User: The target is an LprI family lysozyme inhibitor from Herbaspirillum: MKYLLAALIGMTGIPLQAYAGNSYCDSRQPNREVIACYKSGIEVHASQIKKNYQILMQSPKLSPQEKDALRKDQEAWINKVGQHCGSDVRCVHDAAKERNAYLYLRVHKS

The starting nanobody, numbered sequentially, is: QVQLVESGGGLVQAGDSLTLSCAASGRTSSVFAMGWFRQHPGKEREFVASINWLGGSTYYADSVKGRFTISRDDVKNMVYLQMNSLKPEDTAVYYCAAATLFTSRRANSPLAYWGQGTQVTVSS

Modelled complex:
């Protein structure tokens, strides 16, 4: 997780907010800036989730059955975040960060 | 960063059909869901329908199930709302929305981008 964060920040120009801990966003003022900080990080993670998912779906290393399982797992993850987090931007951010790291590792392991 | 433009609204009679369209442009790479909300006169926006990026899952408000169908065209970055068997209570401004996740079906979600809306009026 930590090495993934450092590598992405250094290579792509991705905003630091996406990889900072919750204390960075939570220190913003007023509260609308806290929400904007988390939204920016969520958008970075979401873009990377979509990119890495497509890399896996196009990979010759995954069977059709493995791709079908990944599609179902990704859809289930999206629904789970919606049900669990609601509109809590901290919750969504943390879930997206974790999912992003998982998919990144899947791409680089396979 | 995401721009949404609705079209297809108008005045129709009860029982008629109408198709709304929404064109998305800009930085759509983070968008996981698109959908439609509507706002009746003097009321807050309410959820109508949504569709997830992965081809698939659709969700509908109970008041429109069986009459409305949401669909998308990923090549054109378009989302459509087919509205059949329209009723006077469907009269509202219809808003296209895009979100990283529709983690809440509340109209005030901070994760959503909005179009400017298109009027649908259903006369009896």
């Amino acid at each position: 997780m930590k090495y993934l964060l450092a590598a992405l920040i250094g290579m792509t120009g991705i905003p630091l907010q996406a990889y900072a801990g919750n204390s960075y966003c939570d220190s913003r003022q007023p509260n609308r800036e806290v929400i904007a900080c988390y939204k920016s990080g969520i958008e970075v993670h979401a873009s990377q989730i979509k990119k890495n998912y497509q890399i896996l779906m196009q990979s010759p290393k995954l069977s059709p059955q493995e791709k079908d399982a990944l599609r179902k797992d990704q859809e289930a993850w999206i629904n789970k975040v919606g049900q669990h987090c609601g509109s809590d931007v901290r919750c969504v951010h943390d879930a997206a960060k974790e999912r992003n790291a998982y998919l990144y590792l899947r791409v680089h392991k396979s | 960063q995401v721009q949404l433009v609705e079209s297809g609204g108008g005045l129709v009679q009860a029982g008629d059909s109408l198709t709304l369209s929404c064109a998305a442009s800009g930085r759509t790479s983070s968008v996981f869901a698109m959908g439609w909300f509507r706002q009746h006169p003097g009321k807050e926006r309410e959820f109508v329908a949504s569709i997830n990026w992965l081809g698939g899952s659709t969700y509908y408000a109970d008041s429109v199930k069986g009459r409305f169908t949401i669909s998308r065209d990923d090549v054109k970055n378009m989302v459509y709302l087919q509205m059949n068997s329209l009723k006077p209570e469907d009269t509202a401004v219809y808003y296209c929305a895009a979100a990283t996740l529709f983690t809440s079906r509340r109209a005030n979600s901070p994760l959503a981008y909005w179009g400017q809306g298109t009027q649908v009026t259903v006369s009896s």

Expert: Every effect here is computed from the interface of a predicted structure, not measured.

User: What does T to S at position 103, in CDR3, do?

Expert: Predicted affinity holds steady, so the starting nanobody remains the working design. T103 lies against target G82, G86 and V92 and hydrogen-bonds to the G86 backbone. Serine makes no lasting contact, suggesting these interactions are dispensable.

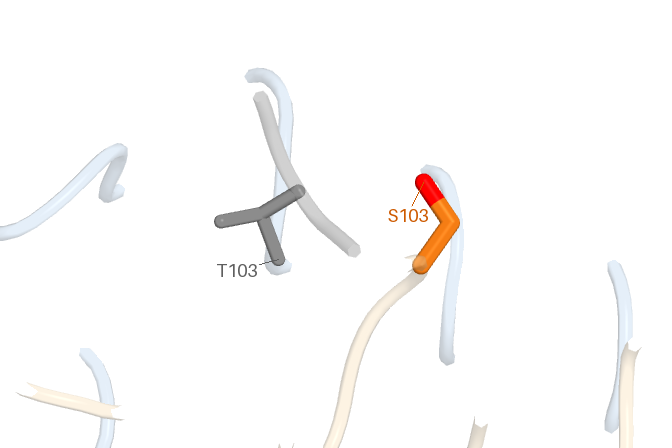
T to S at 103, with the old binder overlaid on the new pose (old side chain gray, new orange; target residues, blue elsewhere, are too distant to draw). Throughout, dashed lines are the polar contacts of just the one model drawn; a bond that most other predictions lack is treated as absent in the text.

User: What about G to A at position 56, in CDR2, with Y to F at 113, in CDR3?

Expert: The pair is predicted to weaken binding. G56 has no stable contact, while Y113 hydrogen-bonds to target E43 through a hydroxyl that phenylalanine lacks. That loss may matter, but the variant cannot be placed reliably, and neither mutation is isolated.

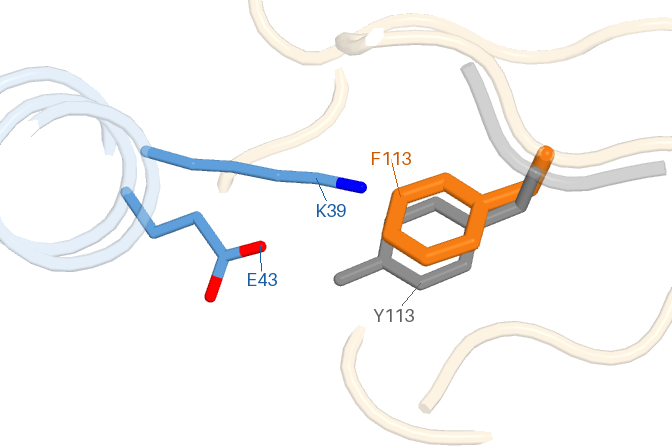
Y to F at 113, with target K39 and E43.

User: And V to Q at position 31, in CDR1, with L to Y at 54, in CDR2?

Expert: Predicted affinity decreases. In the working design, the V31 backbone hydrogen-bonds to target K50, and L54 rests on target Y53, Q74, E75 and I78. The variant's placement is uncertain, so contacts cannot explain the drop.

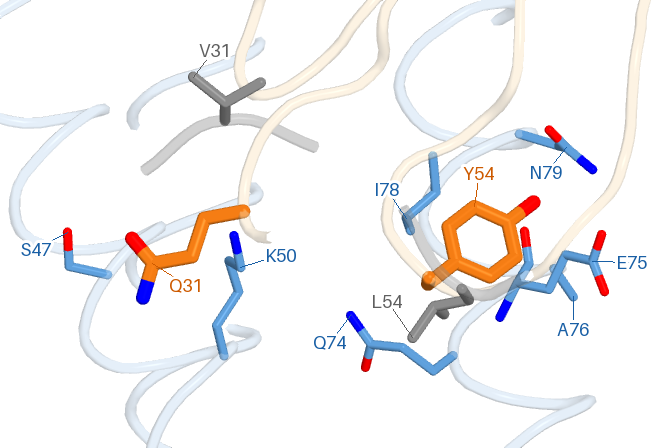
Mutations to Q31 and Y54, overlaid on the earlier pose, near target K50, Q74, E75 and I78.

User: How does Y to I at position 113 fare?

Expert: It is predicted to weaken binding. Isoleucine cannot supply tyrosine's hydrogen bond to target E43. No dependable pose emerges, but both variants lacking this hydroxyl decline, hinting that the bond is useful.

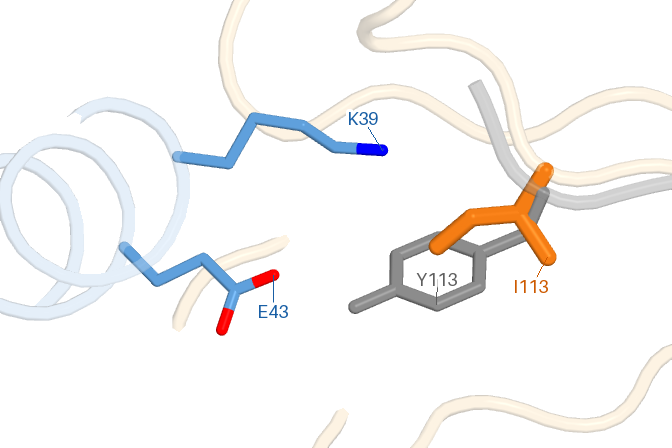
Y to I at 113, beside target K39 and E43.

User: What about L to Y at position 54 alone?

Expert: Predicted affinity is essentially unchanged, and the working design keeps leucine. Tyrosine preserves the packing on target Y53, Q74 and I78, though not E75. This suggests that the earlier pair suffers from Q31 or from the combination.

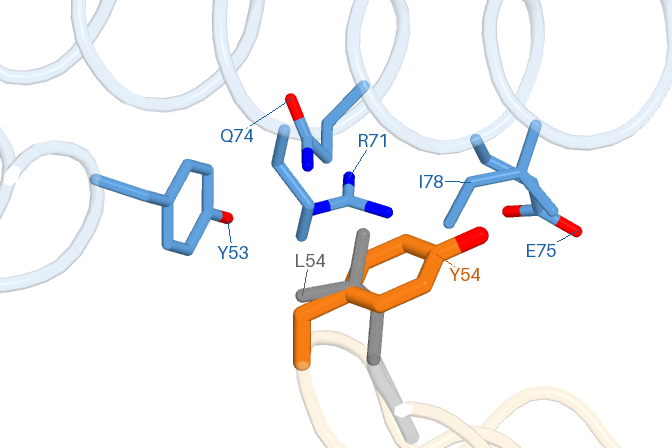
L to Y at 54, near target Y53, Q74, E75 and I78.

User: And L to F at position 111, in CDR3?

Expert: Predicted affinity falls sharply. L111 sits against the hydrophobic target residues V89 and V92. A rigid ring may not fit there, though the variant's pose is too uncertain to tell.

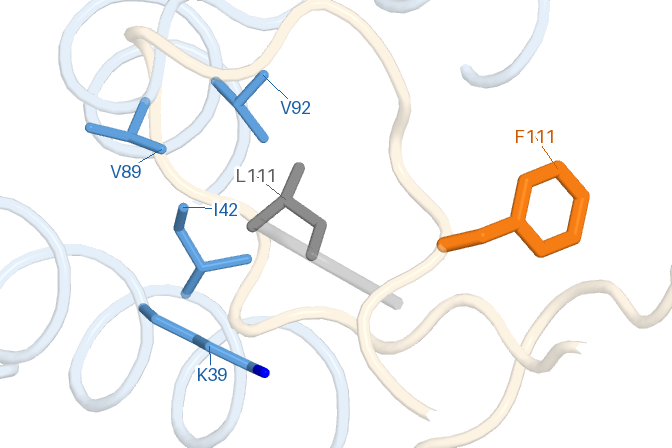
L to F at 111, overlaid on the earlier pose, near target V89 and V92.

User: What happens with L to F at position 101 and S to D at 109, both in CDR3?

Expert: Together they are predicted to strengthen binding greatly, and this variant becomes the working design. L101 touches target I78 and V81; phenylalanine keeps both and adds W77 and V92, plausibly filling this hydrophobic patch better. Neither serine nor aspartate at 109 makes steady contact, which points toward F101 without isolating it.

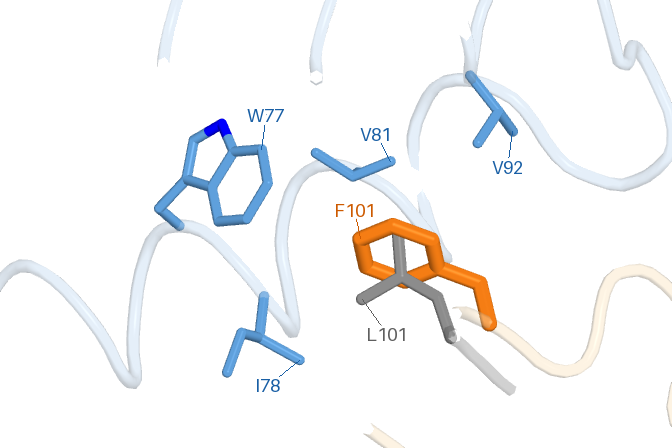
L to F at 101, among target W77, I78, V81 and V92.

User: What about F to V at position 32, in CDR1, with P to N at 110, in CDR3?

Expert: A large decrease in affinity is predicted. F32 covers target A46, I49, K50 and W77, while P110 only grazes the target. Valine offers less hydrophobic surface, and asparagine may loosen the loop, but without a trustworthy pose either could be responsible.

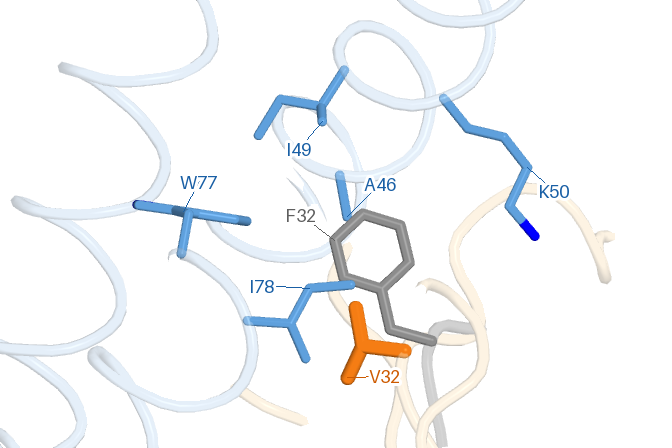
F to V at 32, overlaid on the earlier pose, near target A46, I49, K50 and W77.

User: And T to P at position 103?

Expert: This is predicted to weaken binding severely. In the working design, T103 touches target S87, and their backbones share a hydrogen bond. Proline merely brushes target N79, and its ring, which restricts the backbone, may distort CDR3.

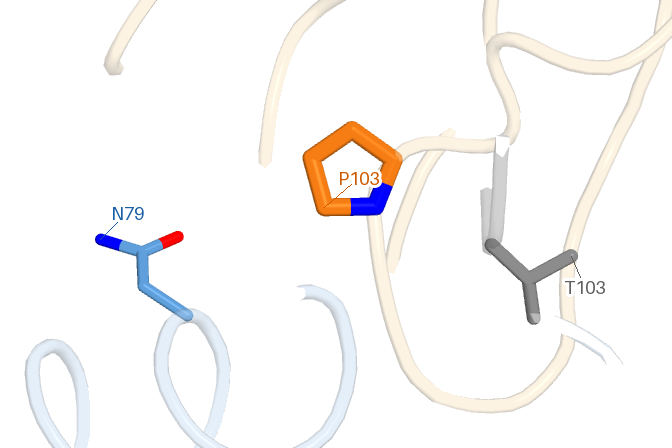
T to P at 103, with the old binder overlaid on the new pose, near target N79.

User: How about T to Y at position 28, in CDR1, with L to T at 54?

Expert: Predicted affinity drops steeply. Either residue at 28 only skims target K50. Threonine at 54 keeps target Y53 and hydrogen-bonds to E75, but gives up leucine's packing on Q74 and E75. Reduced packing may be the cost, though the mutations cannot be separated.

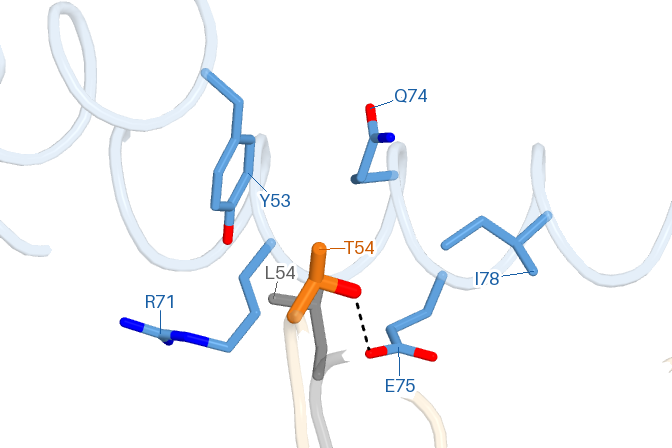
L to T at 54, near target Y53, Q74 and E75.

User: What does T to L at position 103 do?

Expert: Predicted affinity increases, and L103 joins the working design. Leucine loses threonine's bond to target S87 and makes no persistent contact itself. Elsewhere, binder T100 gains target E43 and F101 gains target I42, so the benefit may come from how the loop settles. Losing the S87 bond therefore seems insufficient to explain proline's result.

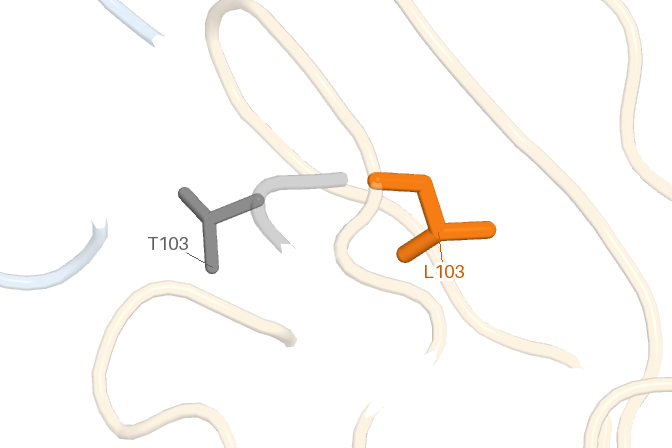
T to L at 103, with the old binder overlaid on the new pose and no target residue close enough to draw.

User: And R to E at position 27, in CDR1?

Expert: The mutation is predicted to weaken binding greatly. R27 lightly touches target E43, V44 and S47, whereas glutamate holds no contact, and binder F101 loses target I78. Turning a positive charge negative near E43 may cause repulsion.

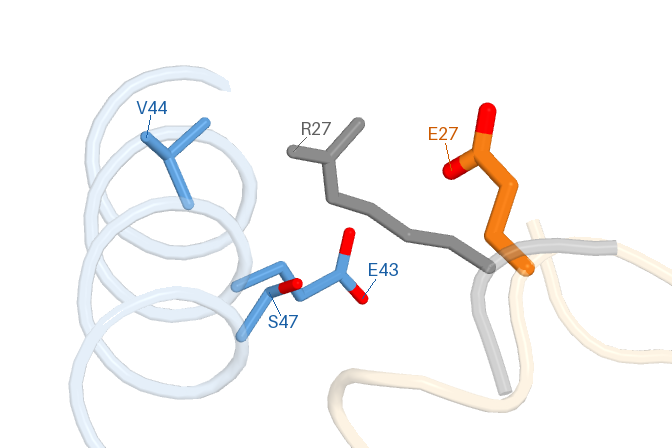
R to E at 27, near target E43, V44 and S47.

User: What about L to D at position 111?

Expert: Predicted affinity decreases substantially. Aspartate forms a salt bridge with target K39 but abandons leucine's packing on S87 and V89, while binder T100 and F101 also lose contacts. The charge pair apparently cannot replace a well-fitted nonpolar side chain.

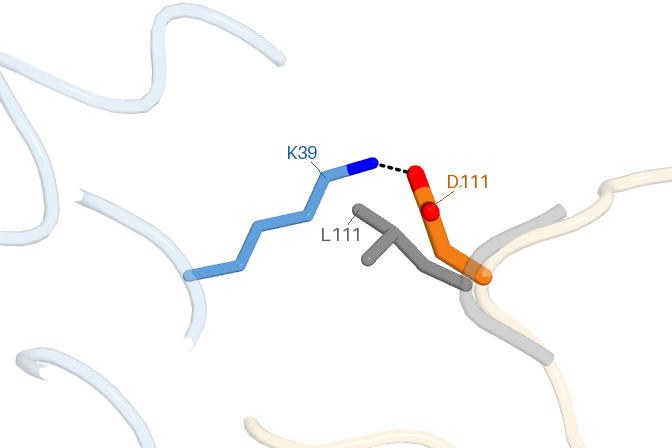
L to D at 111, with the old binder overlaid on the new pose, beside target K39.

User: How does F to I at position 101 compare?

Expert: Weaker binding is predicted. F101 now spans target I42, A46, I49, W77, I78, V92 and A96. Isoleucine picks up V81 but loses I42, I49, I78 and A96, suggesting that this patch needs a broad ring as well as hydrophobicity.

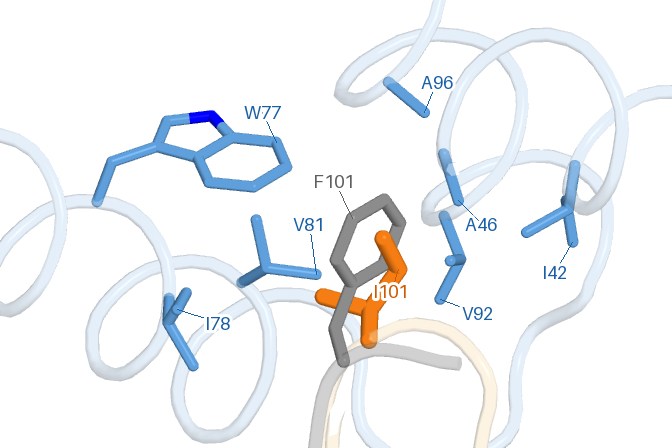
F to I at 101, among target I42, A46, W77, I78 and V92.

User: And L to W at position 54?

Expert: Predicted affinity declines markedly. Tryptophan keeps target Y53 and Q74 and trades E75 for I78, while binder V31 loses its backbone bond to target K50. Tyrosine is tolerated with similar contacts in the starting design, so tryptophan's extra bulk may be disturbing the surrounding interface.

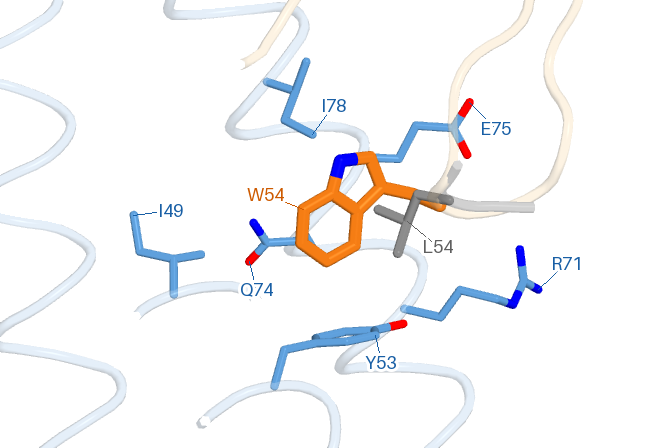
L to W at 54, near target Y53, Q74, E75 and I78.

User: What about L to K at position 54 with F to M at 101?

Expert: The combination is predicted to weaken binding considerably. Lysine leaves leucine's site and just grazes target Q54, while methionine retains only target A46 and W77 from the ring's patch. Both lose packing, so either may contribute.

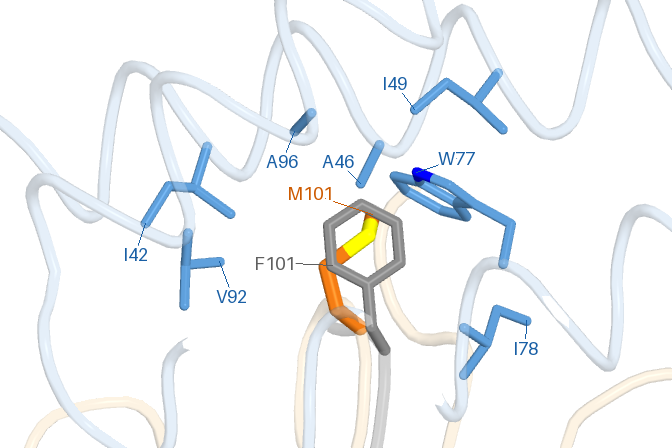
F to M at 101, near target I42, A46, W77 and I78.

User: And R to H at position 27 with P to G at 110?

Expert: There is a large fall in predicted affinity. Histidine settles against target E43 but is mostly uncharged. Glycine keeps proline's backbone bond to target K39 yet loses its packing on S87, and binder A112 loses its own bond to K39. Lost charge or a floppier loop could each explain this.

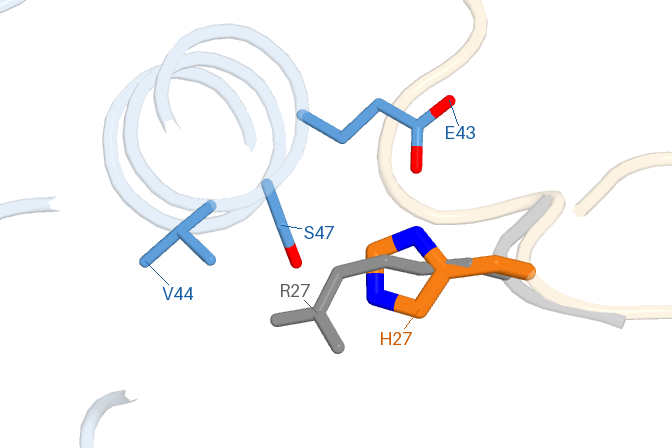
R to H at 27, near target E43, V44 and S47.

User: What about S to K at position 30, in CDR1, with Y to Q at 113?

Expert: Binding is predicted to be much weaker. S30 nestles against target E43 and bonds through its backbone to S47, while Y113 lies on target K39 and E43 and hydrogen-bonds to E43. Lysine may crowd the site and glutamine lacks the ring, but no reliable pose distinguishes these explanations.

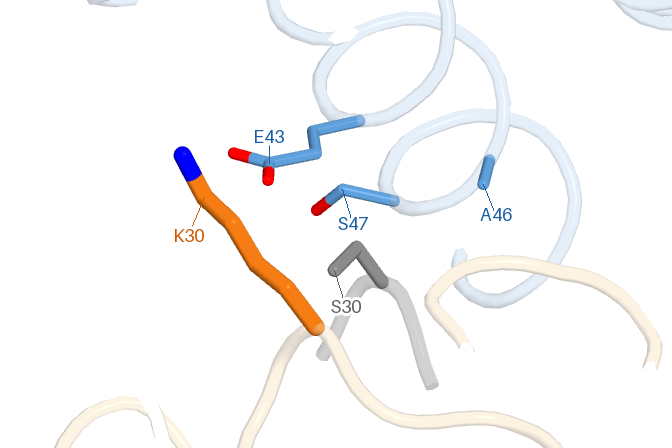
S to K at 30, near target E43, A46 and S47.

User: Which design is best overall, and what does this target want?

Expert: The best carries F101, L103 and D109, with predicted affinity far above the start and a confidently modelled interface: QVQLVESGGGLVQAGDSLTLSCAASGRTSSVFAMGWFRQHPGKEREFVASINWLGGSTYYADSVKGRFTISRDDVKNMVYLQMNSLKPEDTAVYYCAAATFFLSRRANDPLAYWGQGTQVTVSS

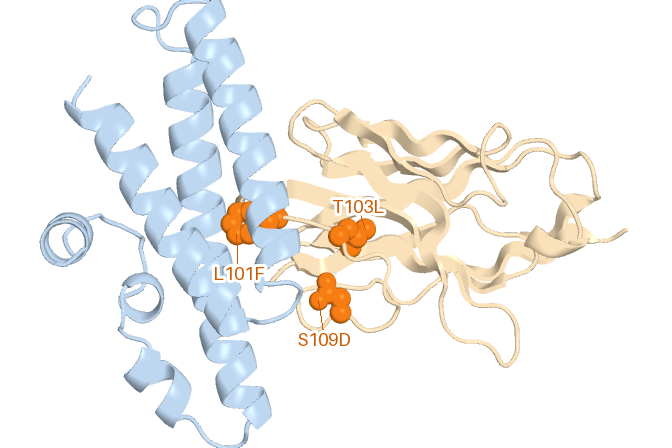
The final complex, target pale blue and binder pale orange, with mutated side chains as orange spheres.

The predictions favor phenylalanine at binder position 101, covering the hydrophobic helical surface around target I42, W77, I78 and V92, with binder F32 and F102 packing alongside. They favor leucine at 111 against target V89, tyrosine at 113 bonding to target E43, and arginine at 27 near that same acid. Leucine suits position 54 against target Y53, Q74 and E75, and also position 103, where it seems to act indirectly. Variants replacing binder F32, S30 or P110 fare poorly, but only paired mutations test them.

The predictions argue against smaller side chains at 101, phenylalanine or aspartate at 111, isoleucine at 113, tryptophan at 54, proline at 103 and negative charge at 27.